# Editing a minibinder against a MerR family regulator

The target is a MerR family transcriptional regulator from Actinomycetes, possibly just one domain of it. The binder is a 65-residue miniprotein.

Target sequence: MSSDTTPRRDGSNSAAPPARSIGEVAEEAGVPVTAVRFYADHGVLAATRDGGNRRRFDDSASCRIRVAKLAQRVGLTVREIGDLFGTLPPDPDPEDWRAVAETLVSDAEQRVADLRRCLDQLESGGKLCEAVDRL

Starting binder: SKREFLEKMSREFLPELRDLGIAPKEMSKKDIDDMFTEFARKNYPGLSDDEIAEAIQFFRENYVQ

The target's site is mostly helical. It combines nonpolar and aromatic residues (V31, P32, V33, A35, F38, Y39, V78) with polar and charged ones (T34, D41, H42, K69, Q72, T77).

The starting binder meets it with L20 in helix 1, G21, I22 and E26 in the following loop, and D31, M35 and E38 in helix 2. Each mutant is compared with the parent sequence, meaning the best design so far. All structures and outcomes are computed predictions, with no experimental confirmation.

## L20N + I22M

The predicted verdict on L20N + I22M is that it destabilizes binding. In helix 1, asparagine keeps leucine's contacts with target V31 and P32 and its backbone hydrogen bond to Y39, but loses A35. In the loop, methionine retains target F38 and adds A35. A polar amide may suit this nonpolar patch poorly, though either edit could be responsible. The parent sequence stays.

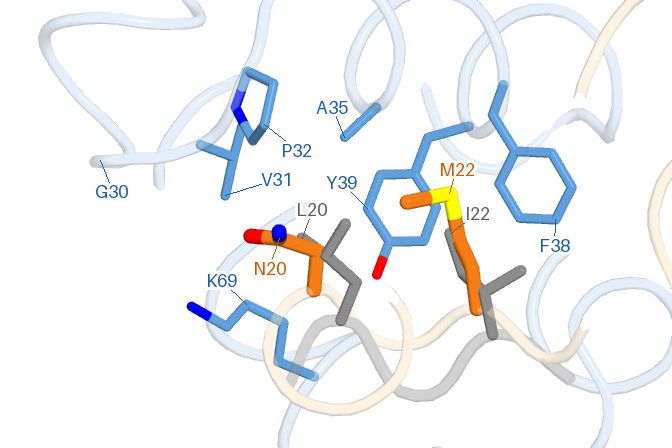
L20N + I22M near target V31, P32, A35 and F38, with old side chains gray, new ones orange and target residues blue. Dashes in these pictures mark polar contacts in a single prediction; some don't hold up in repeat predictions, and the text doesn't count them.

## D31Y + D34W

In terms of predicted binding, D31Y + D34W is a large step backward. In the parent's helix 2, D31 rests against target F38 near D41, while D34 only grazes target T34 and R37. The mutant cannot be placed reliably and is dropped. Bulky rings may not fit where the short aspartates sit.

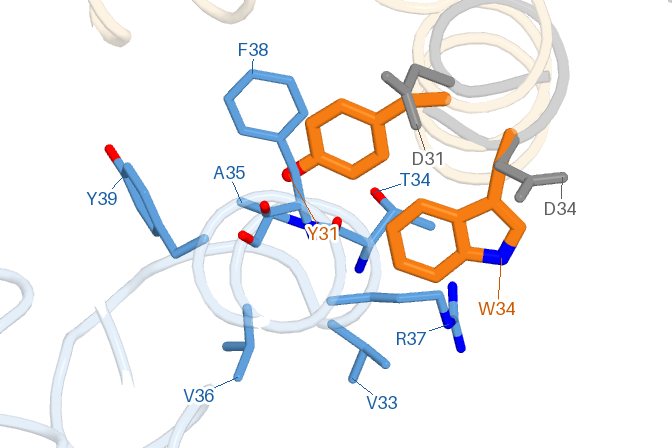
D31Y + D34W overlaid on the parent's pose, beside target T34, R37 and F38.

## E26D + D31E

With E26D + D31E, the binder is predicted to hold the target more firmly. The shortened loop residue gives up contact with target T77 and V78, including a hydrogen bond to the V78 backbone, and only brushes F38 and H42. The lengthened residue 31 stays against target F38, still near the like charge of D41, and gains a hydrogen bond to H42. That extra reach may outweigh the loop's loss, although neither edit is tested alone. Both enter the parent sequence.

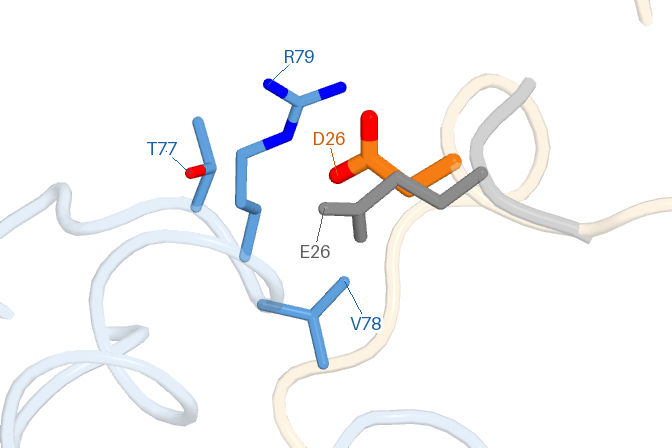
E26D with target T77, V78 and R79.

## L20H + D26T

L20H + D26T in the binder greatly weakens modelled binding. Parent L20 lies against target V31, P32 and A35, whereas D26 makes little contact. The mutant has no dependable bound structure, so it is only an inference that polar histidine replaces leucine poorly. Neither edit is kept.

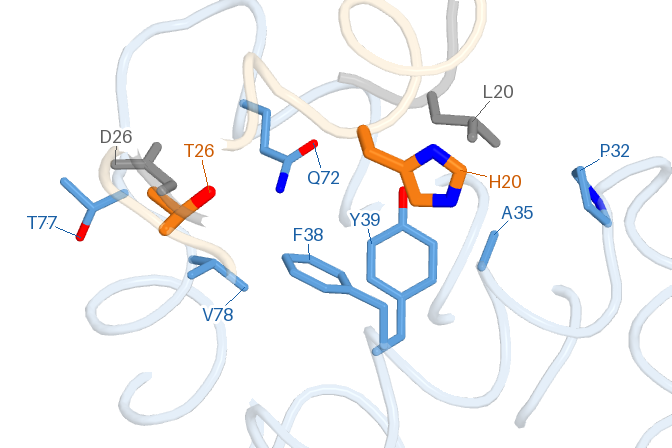
L20H + D26T overlaid on the parent's pose, near target P32, A35, T77 and V78.

## P15A + L20W

P15A + L20W renders the binder more potent in predicted binding. Binder position 15 has no persistent target contact either way, but alanine generally suits a helix better than proline. Further along helix 1, tryptophan keeps leucine's contacts with target V31, P32, A35 and Y39 while offering a broader nonpolar face.

The rest of the interface shifts too. Binder G21 gains a backbone hydrogen bond to target Y39, and I22 gains packing against target A35 and Y39. Binder M35 loses target F38, while E38 loses target P32 and its bond to the V33 backbone. Either edit might reseat the loop, and both are carried forward.

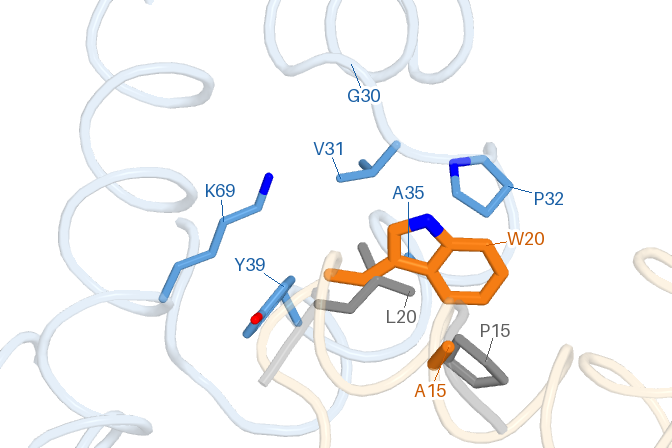
P15A + L20W with target V31, P32, A35 and Y39.

## I22M + M35R

For I22M + M35R, the computed verdict is strongly destabilizing for binding. Parent I22 nestles against target A35, F38 and Y39, and M35 in helix 2 covers target T34 and A35. No trustworthy placement emerges for the mutant, which is discarded. Burying arginine's charge could be costly, but I22M also appears in an earlier setback and may contribute.

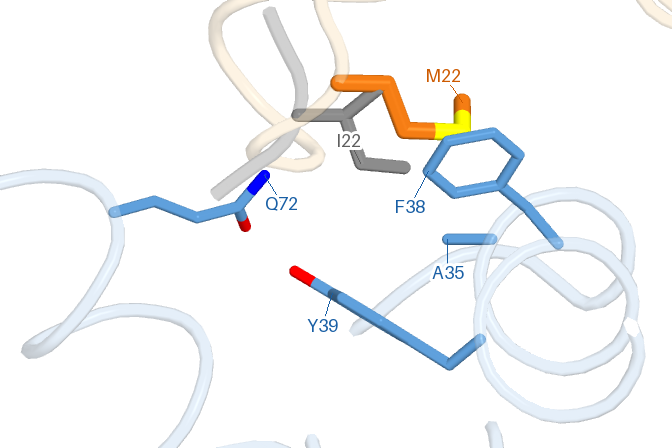
I22M beside target A35, F38 and Y39.

## G21V + D26Q

In predicted binding, G21V + D26Q falls far behind the parent sequence and is not kept. By now, parent D26 contacts target T77 and V78 and bonds to the V78 backbone, and glutamine preserves all of this. Valine touches target K69 and Q72 but loses glycine's backbone bond to Y39. Binder M35 also shifts from target A35 to F38. Glycine allows backbone angles that valine resists, so a disturbed loop is a plausible cause.

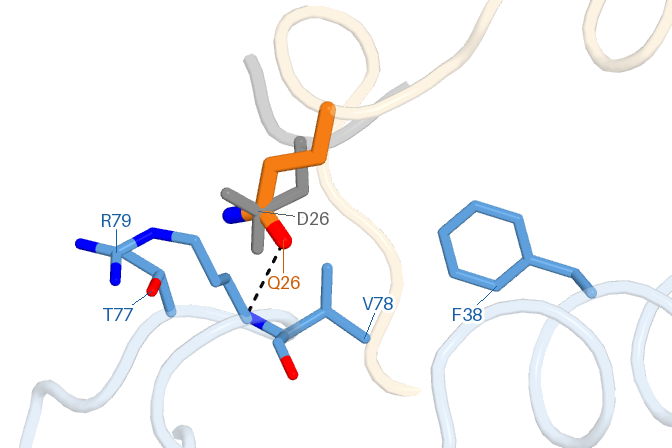
D26Q beside target F38, T77 and V78.

## W20V + E38H

With W20V + E38H, the binder is expected to grip the target much less firmly. Valine retains target V31, A35 and the backbone bond to Y39, but no longer reaches P32. In helix 2, histidine still touches target T34 but loses glutamate's hydrogen bond to its backbone. Both losses may matter, and the parent sequence is unchanged.

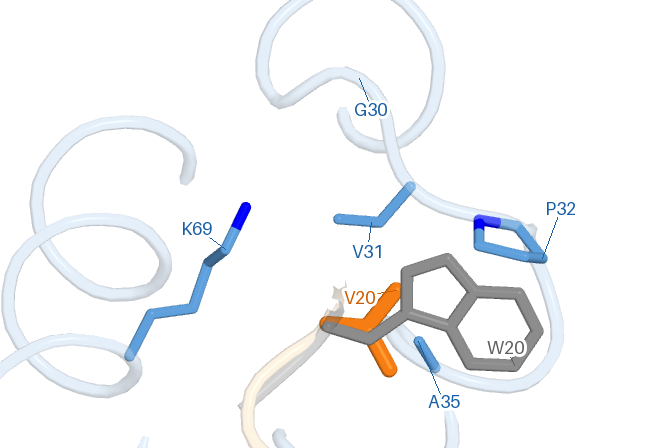
W20V beside target V31, P32 and A35.

## G21Y + M35Q

G21Y + M35Q in the binder sharply weakens predicted binding. The parent bonds to target Y39 through the G21 backbone and covers target T34 and A35 with M35. The mutant's placement is too uncertain to read new contacts. Tyrosine may crowd the loop, and glutamine puts a polar group where methionine packs. Both edits are dropped.

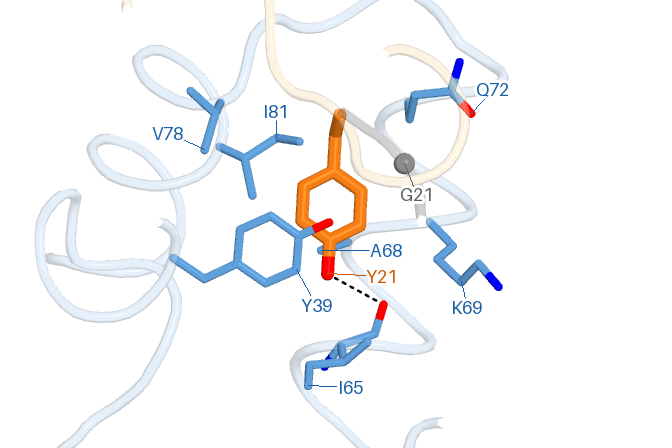
G21Y among target Y39, K69, Q72 and V78.

## W20D + F36L

W20D + F36L renders the binder far less potent in modelled binding. Aspartate replaces the large ring lying on target V31, P32 and A35 with a small charged group, probably a poor match. Binder F36 in helix 2 has no lasting target contact but might support the fold. No reliable complex is available to show either effect, and the parent sequence stands.

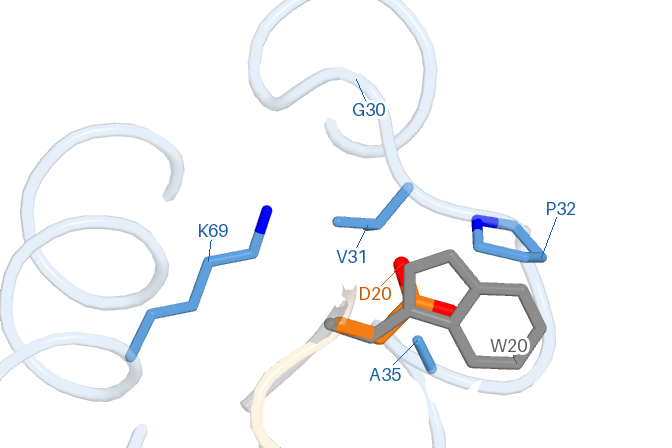
W20D near target V31, P32 and A35.

## M27A + Y63F

The predicted verdict on M27A + Y63F is that it stabilizes binding. Loop residue 27 only skims target F38 as either methionine or alanine, and residue 63 in helix 3 has no consistent target contact in either form. Binder M35 loses its contact with target A35. These contacts do not explain the gain. Both edits join the parent sequence.

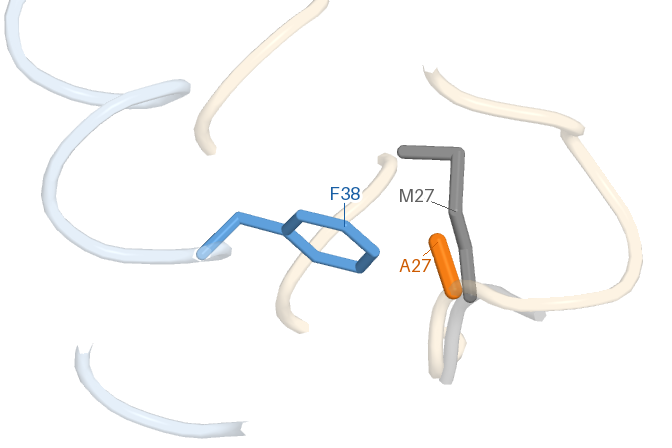
M27A beside target F38.

## G21S + E38N

In terms of computed binding, G21S + E38N is a large step down from the parent sequence. Parent G21 bonds to target Y39, while E38 hydrogen-bonds to both the backbone and side chain of target T34. The mutant finds no convincing bound arrangement and is set aside. Even serine may constrain the loop, and asparagine lacks glutamate's reach and charge.

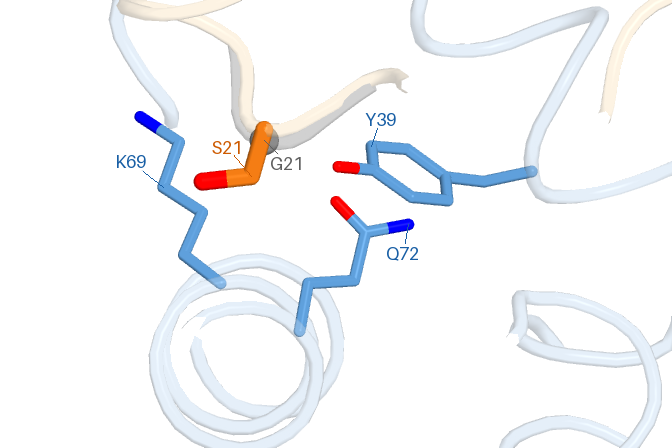
G21S near target Y39, K69 and Q72.

## I22Y + E38R

With I22Y + E38R, the binder is predicted to hold the target far more loosely. Its new contacts cannot be assigned with confidence. Tyrosine may be too large for isoleucine's place against target A35, F38 and Y39. Arginine reverses the charge at binder position 38 and cannot accept hydrogen bonds from target T34 as glutamate can. Neither edit is retained.

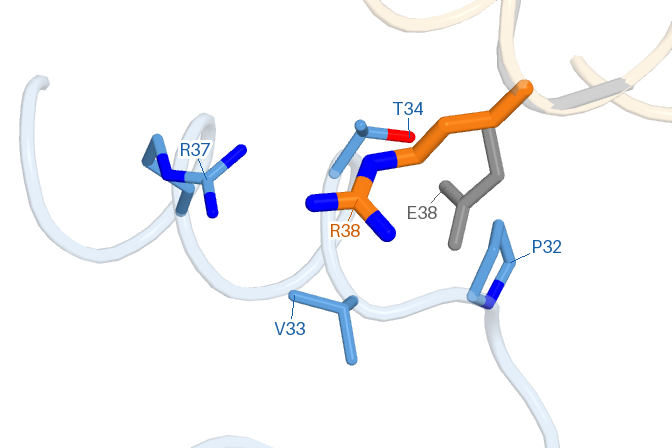
E38R overlaid on the parent's pose, near target P32, V33, T34 and R37.

## A27V + E31Y

A27V + E31Y in the binder greatly weakens expected binding. Valine loses alanine's faint contact with target F38. Tyrosine packs against target F38, D41 and H42, removes the like-charge pairing, and trades the hydrogen bond to H42 for one to D41.

That looks attractive locally, but binder W20, D26 and E38 lose packing against target A35, T77 and T34, respectively. A larger side chain may gain its own contacts by displacing the wider interface. The parent sequence stays.

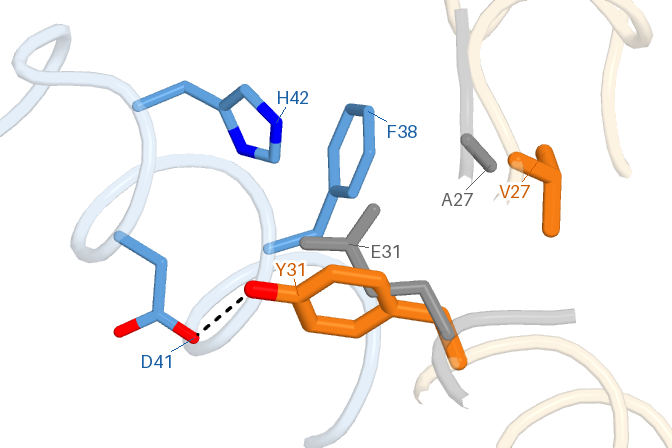
A27V + E31Y with target F38, D41 and H42.

## I22W + A27T

I22W + A27T renders the binder much less potent in predicted binding. Parent I22 fits against target A35, F38 and Y39, while A27 hardly meets target F38. The mutant has no well-defined placement and is discarded. Tryptophan may overfill isoleucine's space, though threonine's effect on the loop cannot be separated out.

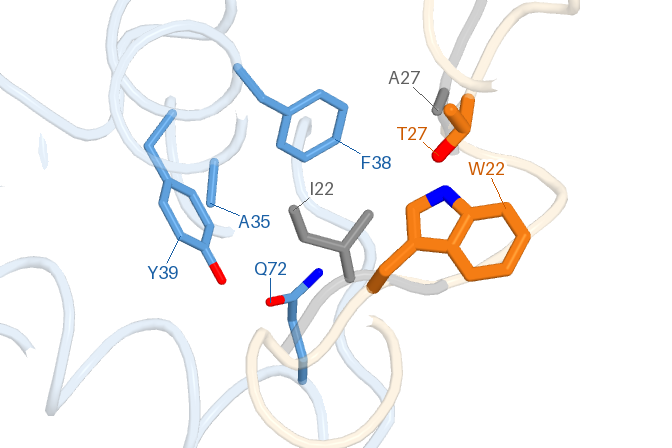
I22W + A27T near target A35, F38, Y39 and Q72.

## G21L + D26L

For G21L + D26L, the modelled verdict is strongly destabilizing for binding. In the parent loop, G21 bonds to target Y39 and D26 to the target's V78 backbone, but the mutant's contacts are uncertain. Leucine may restrict the loop at 21, and its side chain cannot hydrogen-bond at 26. Neither edit is kept.

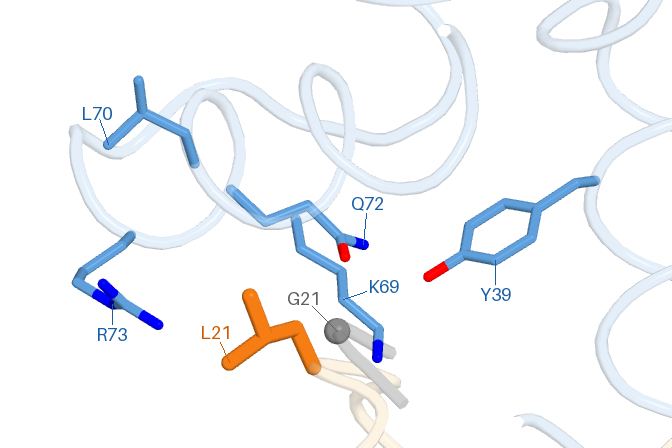
G21L near target Y39, K69 and Q72.

## The final design and what the target wants

The best design carries P15A + L20W + E26D + M27A + D31E + Y63F. Its predicted binding is far better than the starting binder's, and its interface is confidently modelled.

Final binder: SKREFLEKMSREFLAELRDWGIAPKDASKKEIDDMFTEFARKNYPGLSDDEIAEAIQFFRENFVQ

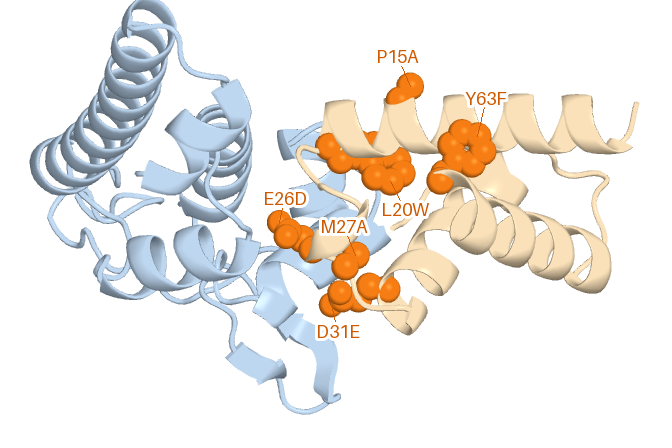
The final complex, with the target pale blue, the binder pale orange and side chains that differ from the start as orange spheres.

The predictions favor a large nonpolar side chain at binder position 20, with tryptophan covering target V31, P32 and A35. Next come glycine at 21 and isoleucine at 22, the latter against target A35, F38 and Y39. Backbone hydrogen bonds secure this stretch, from binder D19 to target K69 and from binder W20 and G21 to target Y39.

Around it, they favor acidic hydrogen-bond acceptors: binder D26 for the target's V78 backbone, E31 for target H42, and E38 for target T34, against which binder M35 also packs. Binder A15, A27 and F63 accompany predicted gains with little or no direct contact.

The predictions argue against replacing binder G21, placing small or polar residues at 20, putting aromatic rings at 22 or 31, making 35 polar or charged, or giving up E38. Because every mutant pairs its edits, these preferences are inferences from combinations.